The target is a DUF6415 family natural product biosynthesis protein from Streptomyces niveus: MHRQSGGLDSLTLQLRGHVNLLIAELEQAMQQSEDLRAVAGIGEARRRVSGGPSALGPMRHAQCLARSTVALCAHLGRLAVSV

The starting binder is a three-helix miniprotein of 94 residues: MSEDEEIRRLIEELLDALQEYIDRFIEASSKGLASSEDKARAVNAMTRVRMIIIAATRGAGLSRKEIIEILRKERERVEEELEEFERKVREEEA

Structure prediction before any mutation:
């Protein structure tokens, strides 16, 4: 059996979905003005999504994806109040 | 006080609370102490927060005061859910 806890695998899949949705929202929000921190955050998040499970294990991989999700939300919120 | 500054502060506080909640969930899940219901609640919190942030970005249909009120309520809700989750995990470890 190669499976680890089904909860972390399921969460990881959901986190990838959140990251992809947030990237799309950020790119749309930046059509009028580019933000270099958000661009860097998108790049990092894409690498985490496409790179598969972390060498650090499934818990650390989920944590990294969660941190990217939260960081992209923070960028989006910052852009939302930057009229 | 600028409403924009309050919104920025509330978003930061909400995201800090969400980050803590998800960190506690992932830790508990790796120890086998989190149920499928716990996962559903954590994912729901992430979805709610994402949707609120996106709504704030689009701006249409929401005043600054409405955004502030929604953010305050969501922060309180996430904090309450985190506390409930931590209590549950503590009981399961006992």
């Amino acid at each position: 059996m190669h499976r680890q806890s089904g909860g972390l695998d399921s969460l990881t899949l959901q986190l990838r979905g959140h990251v992809n949705l947030l990237i799309a929202e950020l790119e749309q929000a930046m059509q009028q003005s580019e933000d270099l921190r958000a661009v860097a955050g998108i790049g990092e998040a894409r690498r985490r999504v496409s790179g598969g499970p972390s060498a650090l294990g499934p818990m650390r991989h989920a944590q990294c994806l969660a941190r990217s999700t939260v960081a992209l939300c923070a960028h989006l919120g910052r852009l939302a109040v930057s009229v | 006080m600028s409403e924009d500054e309050e919104i920025r502060r509330l978003i930061e506080e909400l995201l800090d609370a969400l980050q803590e909640y998800i960190d506690r969930f992932i830790e508990a899940s790796s120890k086998g102490l989190a149920s499928s219901e716990d996962k559903a609640r954590a994912v729901n919190a992430m979805t709610r927060v994402r949707m609120i942030i996106i709504a704030a970005t689009r701006g249409a249909g929401l005043s600054r005061k409405e955004i502030i009120e929604i953010l305050r309520k969501e922060r309180e809700r996430v904090e309450e859910e985190l506390e409930e989750f931590e209590r549950k995990v503590r009981e399961e470890e006992a």

The site is largely helical. Binder helix 1 runs along the target from V81, past A74 and R67, to M59 and L8. Helix 2 faces target Q14, H18, E25 and L76, while helix 3 stays out of contact. All structures and changes in binding below come from computation, not measurement. Each mutant is built on the running best and compared with it, and every replacement is in the binder.

## Mutant 1: R8M, M46Q, R50N

With R8M, M46Q and R50N, the binder is expected to bind much less tightly. M8 still touches target V81 but cannot donate arginine's hydrogen bond to its backbone. Q46 trades a nonpolar contact with target L15 for a hydrogen bond to T69. The short N50 keeps its hydrogen bond to target H18 but no longer lies against the ring. Any of these losses may contribute, and the starting design remains the running best.

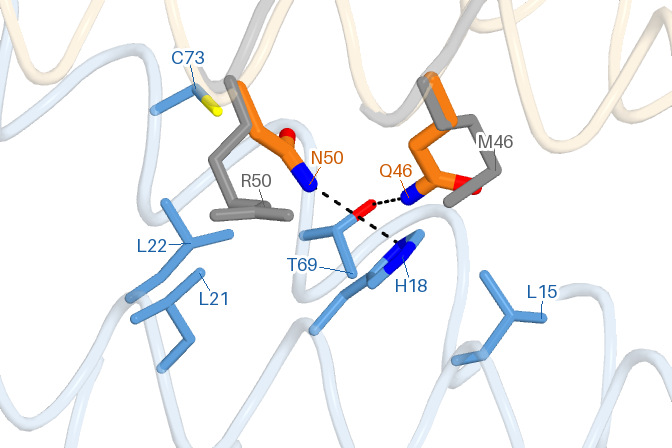
M46Q and R50N near target L15, H18, L22 and T69, with old side chains gray, new ones orange and target residues blue. Only one of the repeated predictions is pictured each time, with dashes for its possible hydrogen bonds; the text counts only contacts that most of the models share.

## Mutant 2: D23N, T57L, E92L

The D23N, T57L, E92L variant is predicted to bind about as well as the running best. Removing the charge at 23 breaks a salt bridge with target R67. L57 cannot hydrogen-bond to the backbone of target L76, and rests on L79 and A80 instead. Position 92 is off the interface. Neither polar link looks essential, though the leucine may compensate. The mutant is not kept.

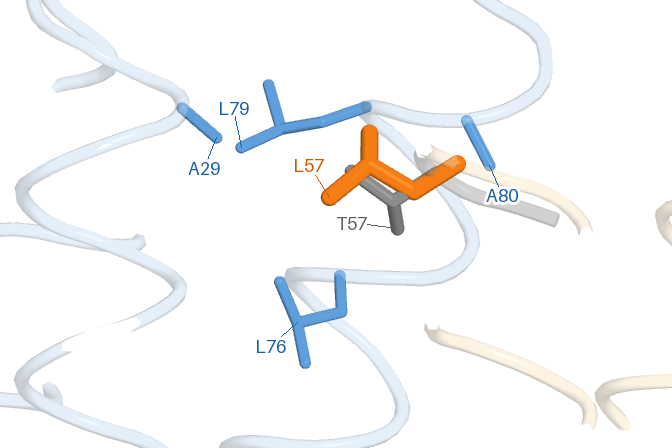
T57L beside target L76, L79 and A80.

## Mutant 3: R8A, I26L, I54L

The R8A, I26L, I54L change seems to hurt predicted binding badly. A8 is too short to do more than graze target V81. L26 keeps most of isoleucine's contacts, but both it and binder S29 lose target L8. L54 meets target E25 as before. Contact thins at both ends of helix 1, a plausible cause, and the mutant is dropped.

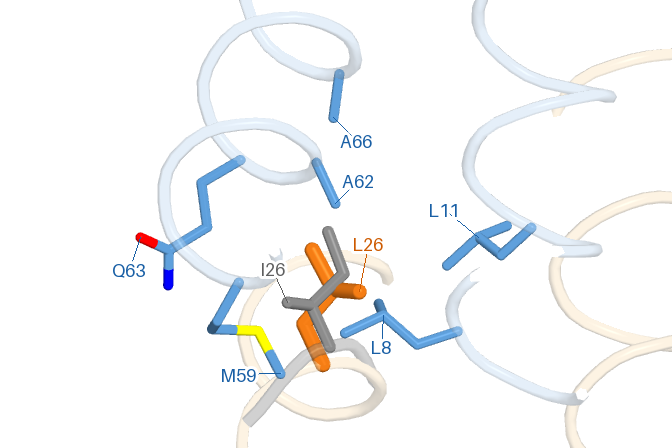
I26L among target L8, L11, M59, A62 and Q63.

## Mutant 4: F25W, I26V, R50N

With F25W, I26V and R50N, the binder is expected to bind far more weakly. The bulky W25 leaves target L11. The smaller V26 retains only target Q63, abandoning the nonpolar patch of L8, L11, M59 and A62. N50 again bonds to target H18 without covering it. Lost hydrophobic burial probably matters here, and the starting design stands.

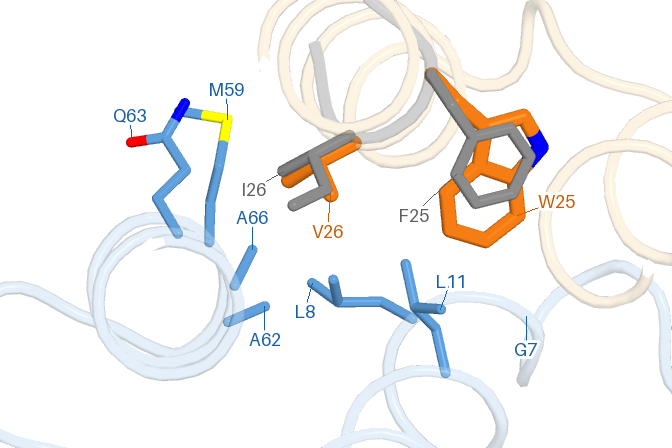
I26V and F25W near target L8, L11, M59 and Q63.

## Mutant 5: L15M, K39A, A56P

The L15M, K39A, A56P variant is a much weaker predicted binder than the running best. M15 adds target V70 to its contacts with C73 and A74, while A39 loses the hydrogen bond to target S10. P56 touches target A80, but its neighbor T57 loses its bond to the target backbone. Proline has no amide hydrogen to give a helix, so it may distort helix 2. Nothing carries forward.

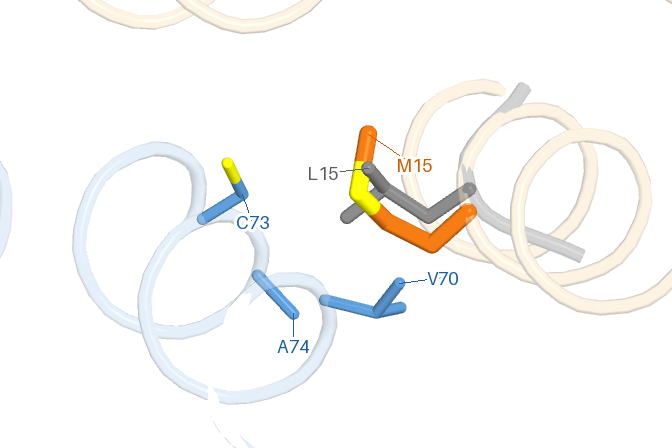
L15M against target V70, C73 and A74.

## Mutant 6: D4N, S36E, T57K

The D4N, S36E, T57K change seems to help predicted binding. N4 settles against target V81, which aspartate only brushed, and E36 makes no lasting contact. K57 gives up threonine's hydrogen bond but adds target A29 and L79 to L76 and A80. Lysine's long hydrocarbon stem can cover nonpolar surface while its charge stays exposed, which may explain part of the gain. All three replacements enter the new running best.

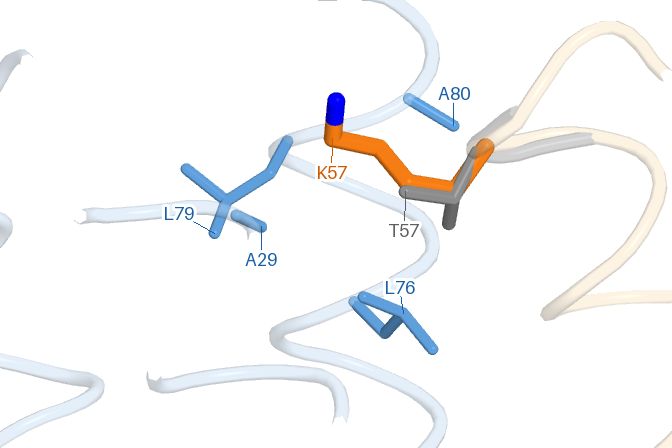
T57K among target A29, L76, L79 and A80.

## Mutant 7: N4D, K39P, E92A

With N4D, K39P and E92A, the binder is expected to bind much less tightly. D4 draws back from target V81. P39 touches target G7 and S10 but loses the hydrogen bond to S10, and position 92 remains remote. Farther along helix 2, R50 stops lying against target H18, and K57 leaves target L76 and L79. Such distant losses suggest that proline disturbs the helix. Mutant 6 stays the running best.

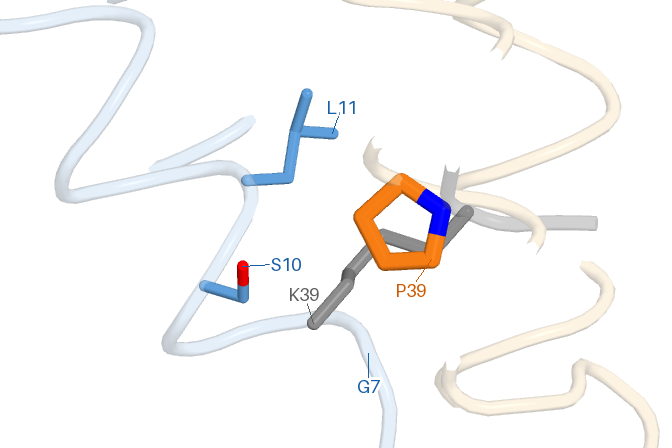
K39P near target G7, S10 and L11.

## Mutant 8: R24V, T47A, K57R

The R24V, T47A, K57R variant is predicted to be far weaker than the running best. Positions 24 and 47 make little or no target contact before or after. R57 keeps the positive charge and touches target A29 and A80, but loses L76 and L79, perhaps because its broad guanidinium fits less well. Binder I26 and S29 also leave target L8, so arginine cannot take all the blame. The mutant is discarded.

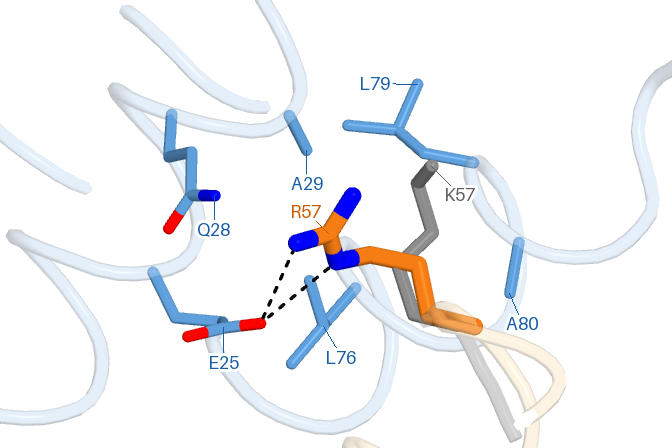
K57R near target A29, L76, L79 and A80.

## Mutant 9: L15I, S29M, R50Q

The L15I, S29M, R50Q change seems to do little to predicted binding, although the binder shifts. I15 keeps target C73 and A74, and M29 moves from target L8 to L11 and Q63. Q50 both hydrogen-bonds to target H18 and lies against it, suggesting that this role needs no positive charge. Binder I26 leaves target L8 and L11, but new contacts with target V70 may offset that. The running best is unchanged.

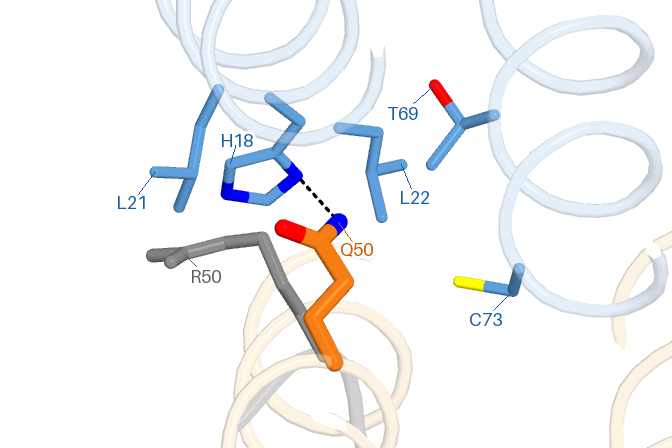
R50Q beside target H18, L21, L22 and C73.

## Mutant 10: Q19M, A55M, I70A

With Q19M, A55M and I70A, the binder is expected to bind less tightly. M19 extends from target V70 onto A66 and R67, while positions 55 and 70 stay off the target. Apart from binder K57 losing target L79, the contacts offer little explanation. Shrinking I70 might loosen the binder's own fold. These replacements are left behind.

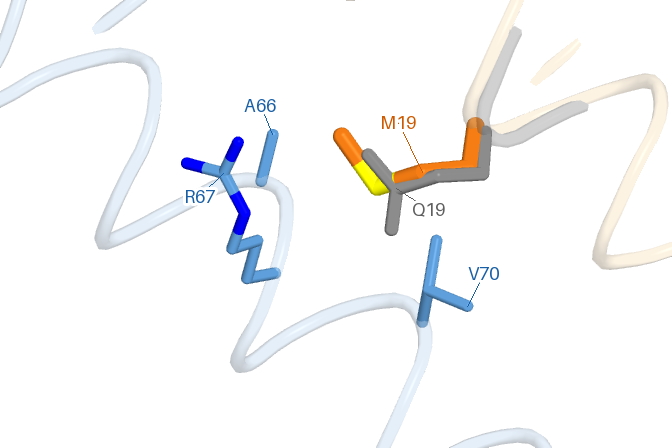
Q19M beside target A66, R67 and V70.

## Mutant 11: L15T, F25A, I53Q

The L15T, F25A, I53Q variant is a much weaker predicted binder than the running best. T15 keeps target C73 and A74 but offers less nonpolar surface, and A25 hardly reaches target L11. Q53 leaves target L76 and hydrogen-bonds to the backbone of C73, while binder R50 loses its bond to target H18. New polar contacts apparently do not repay the removal of three large hydrophobic side chains. Mutant 6 stands.

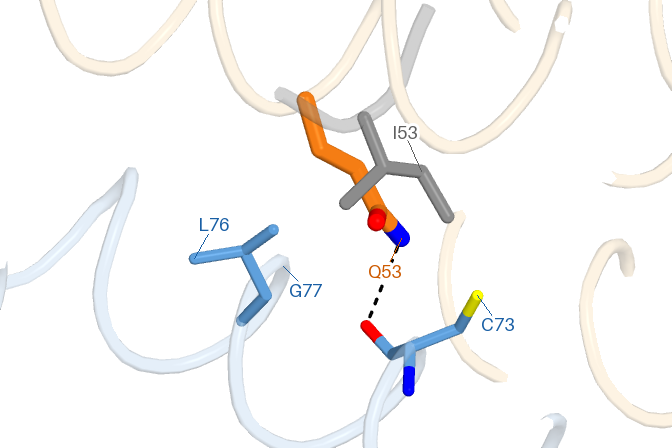
I53Q near target C73, L76 and G77.

## Mutant 12: I22L, K39L, M46I

The I22L, K39L, M46I change seems to improve predicted binding, and the binder adopts a new pose. L22 rests on target A66 and R67, where isoleucine only skimmed A66. L39 exchanges a hydrogen bond to target S10 for nonpolar contact with L11 and M59. I46 moves from target L15 and H18 to A66, T69 and V70.

Binder F25 and I26 both leave target L11, and F25 now meets target M59 and Q63. Aliphatic side chains plausibly suit this largely nonpolar stretch, though no single replacement can be credited. All three carry into the new running best.

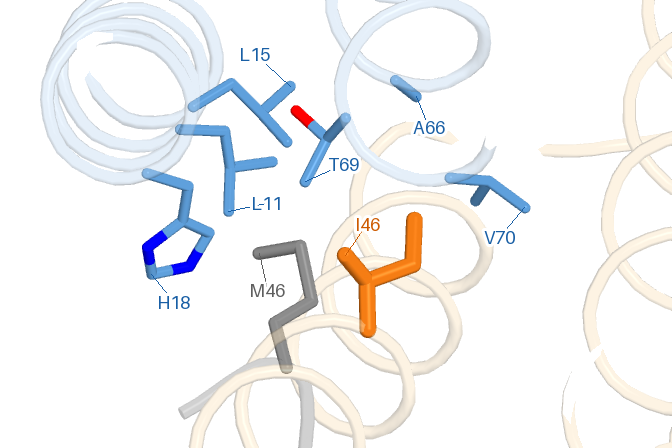
M46I among target L15, H18, A66, T69 and V70.

## Mutant 13: F25Y, A40L, V43L

With F25Y, A40L and V43L, the binder is expected to bind about as tightly as before. The pose moves again. Y25 turns from target M59 and Q63 to L11, L40 loses L11, and L43 keeps L11 while swapping target L15 for Q14. Binder I26 regains target L8 and L11. The added bulk seems merely to redistribute contacts, so mutant 12 remains the running best.

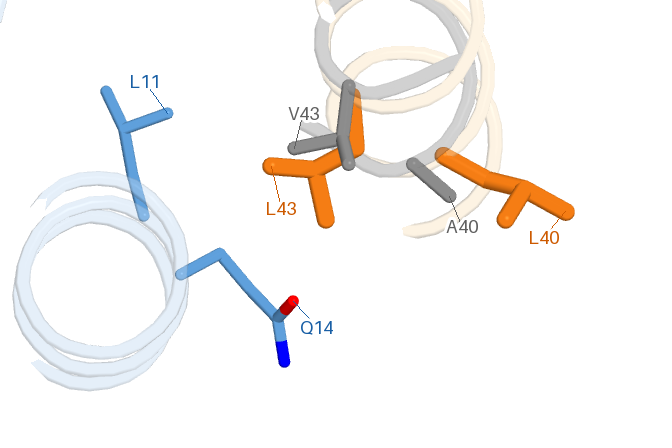
V43L and A40L near target L11 and Q14, with the old binder laid onto the new pose.

## Mutant 14: S29G, E36S, R58Q

The S29G, E36S, R58Q variant is predicted to be weaker than the running best. G29 loses a hydrogen bond to target Q63, and glycine tends to destabilize helices. E36 lies on target L8 in the current pose, a contact the shorter serine gives up. Q58 loses the salt bridge with target E25. These losses may add up, and the mutant is rejected.

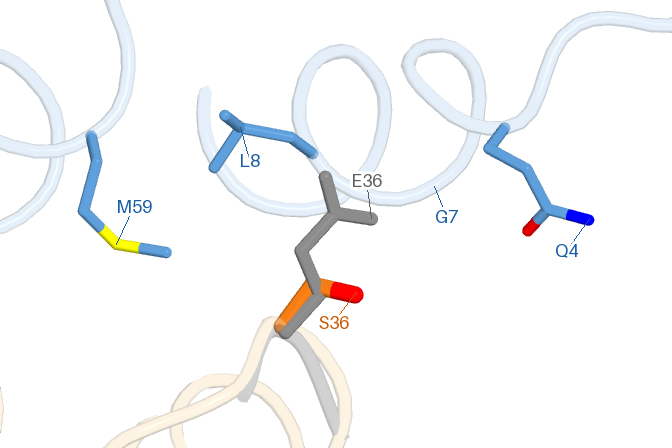
E36S near target G7, L8 and M59.

## Mutant 15: N4D, I7V, R58P

The N4D, I7V, R58P change seems to leave predicted binding about the same. D4 and V7 both retreat from target V81, and P58 forfeits the salt bridge with target E25. Binder K57 also loses target Q28 and L76. The contacts do not explain this tolerance, although proline may do less harm near the end of a helix. Neither N4 nor R58 looks indispensable, but the running best keeps both.

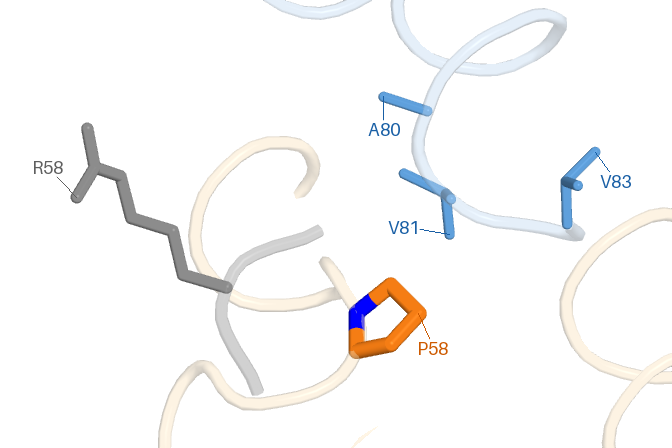
R58P near target A80, V81 and V83, with the old binder laid onto the new pose.

## Mutant 16: D23Y, I26Q, R50H

With D23Y, I26Q and R50H, the binder is expected to bind roughly as tightly. Y23 abandons the salt bridge with target R67, while Q26 forms a hydrogen bond to that arginine. Position 26 faces polar target residues in this pose, which may be why glutamine is tolerated. H50 reproduces arginine's hydrogen bond to target H18 and its contacts with H18, L21, L22 and C73. The running best does not change.

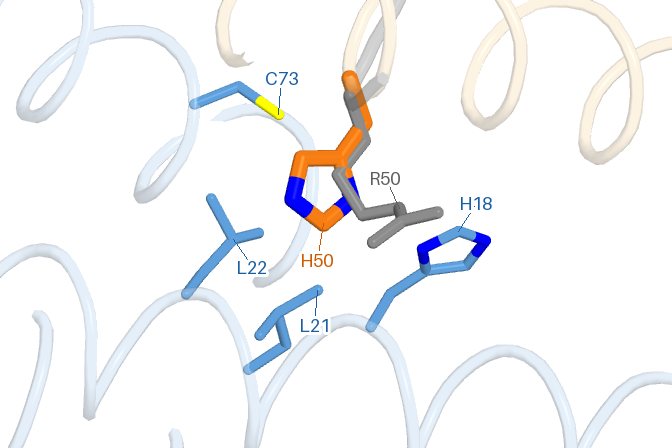
R50H among target H18, L21, L22 and C73.

## Mutant 17: I11V, A40E, I53Y

The I11V, A40E, I53Y variant is a far weaker predicted binder than the running best. V11 no longer reaches target G77, and E40 puts a charge against nonpolar target L11. Y53 keeps target L76, bonds to its backbone and adds G77, but binder R50, I54 and K57 each lose contact nearby. The ring may crowd this region, though the other replacements could matter as much. The mutant is not kept.

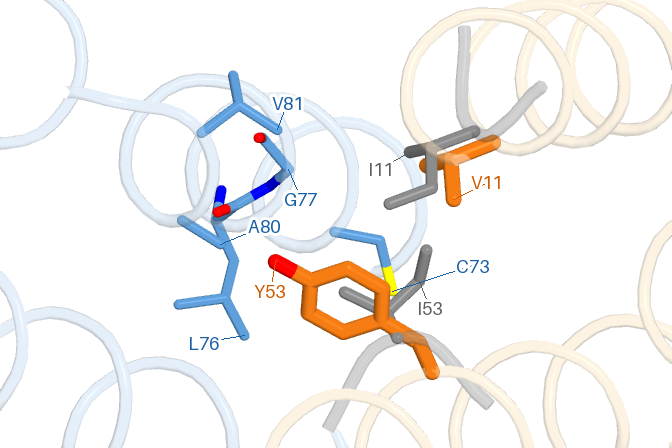
I53Y and I11V near target C73, L76 and G77.

## What this target wants

The overall best is mutant 12, which carries D4N, I22L, S36E, K39L, M46I and T57K. It has a confidently modelled interface and is predicted to bind far better than the starting design.

Its sequence is: MSENEEIRRLIEELLDALQEYLDRFIEASSKGLASEEDLARAVNAITRVRMIIIAAKRGAGLSRKEIIEILRKERERVEEELEEFERKVREEEA

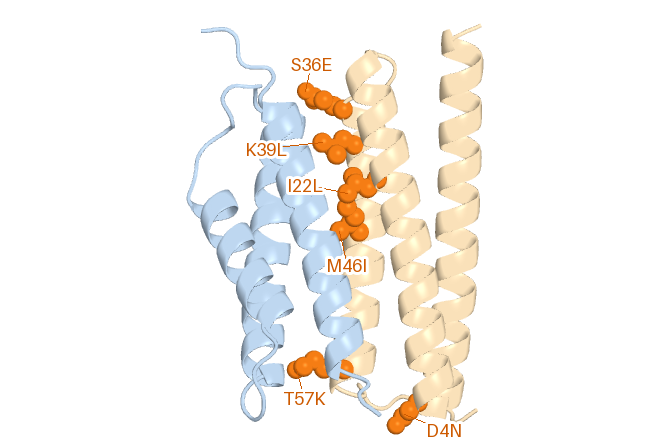
The final complex, with the target pale blue, the binder pale orange and side chains that differ from the start as orange spheres.

The predictions favor a broad nonpolar interface, though replacements came in groups, so each preference is an inference. On helix 1, they favor isoleucine at 11 over target G77, leucine or isoleucine at 15 against target C73 and A74, leucine at 22 against target A66, and an aromatic ring at 25. Arginine at 8, by target V81, is worth retaining. On helix 2, they favor leucine at 39 against target L11 and M59, isoleucine at 46 against target A66, T69 and V70, and isoleucine at 53 against target L76.

Among polar positions, 50 does best with a side chain that both bonds to and covers target H18, as arginine, glutamine and histidine do. Lysine is favored at 57, where it finally spans target A29, L76 and A80 and makes polar links to E25 and Q28. The salt bridges from binder 23 and 58 appear expendable.

The predictions argue against asparagine at 50, arginine at 57, proline at 39 or 56, a charge at 40, and giving up nonpolar coverage just to add a hydrogen bond.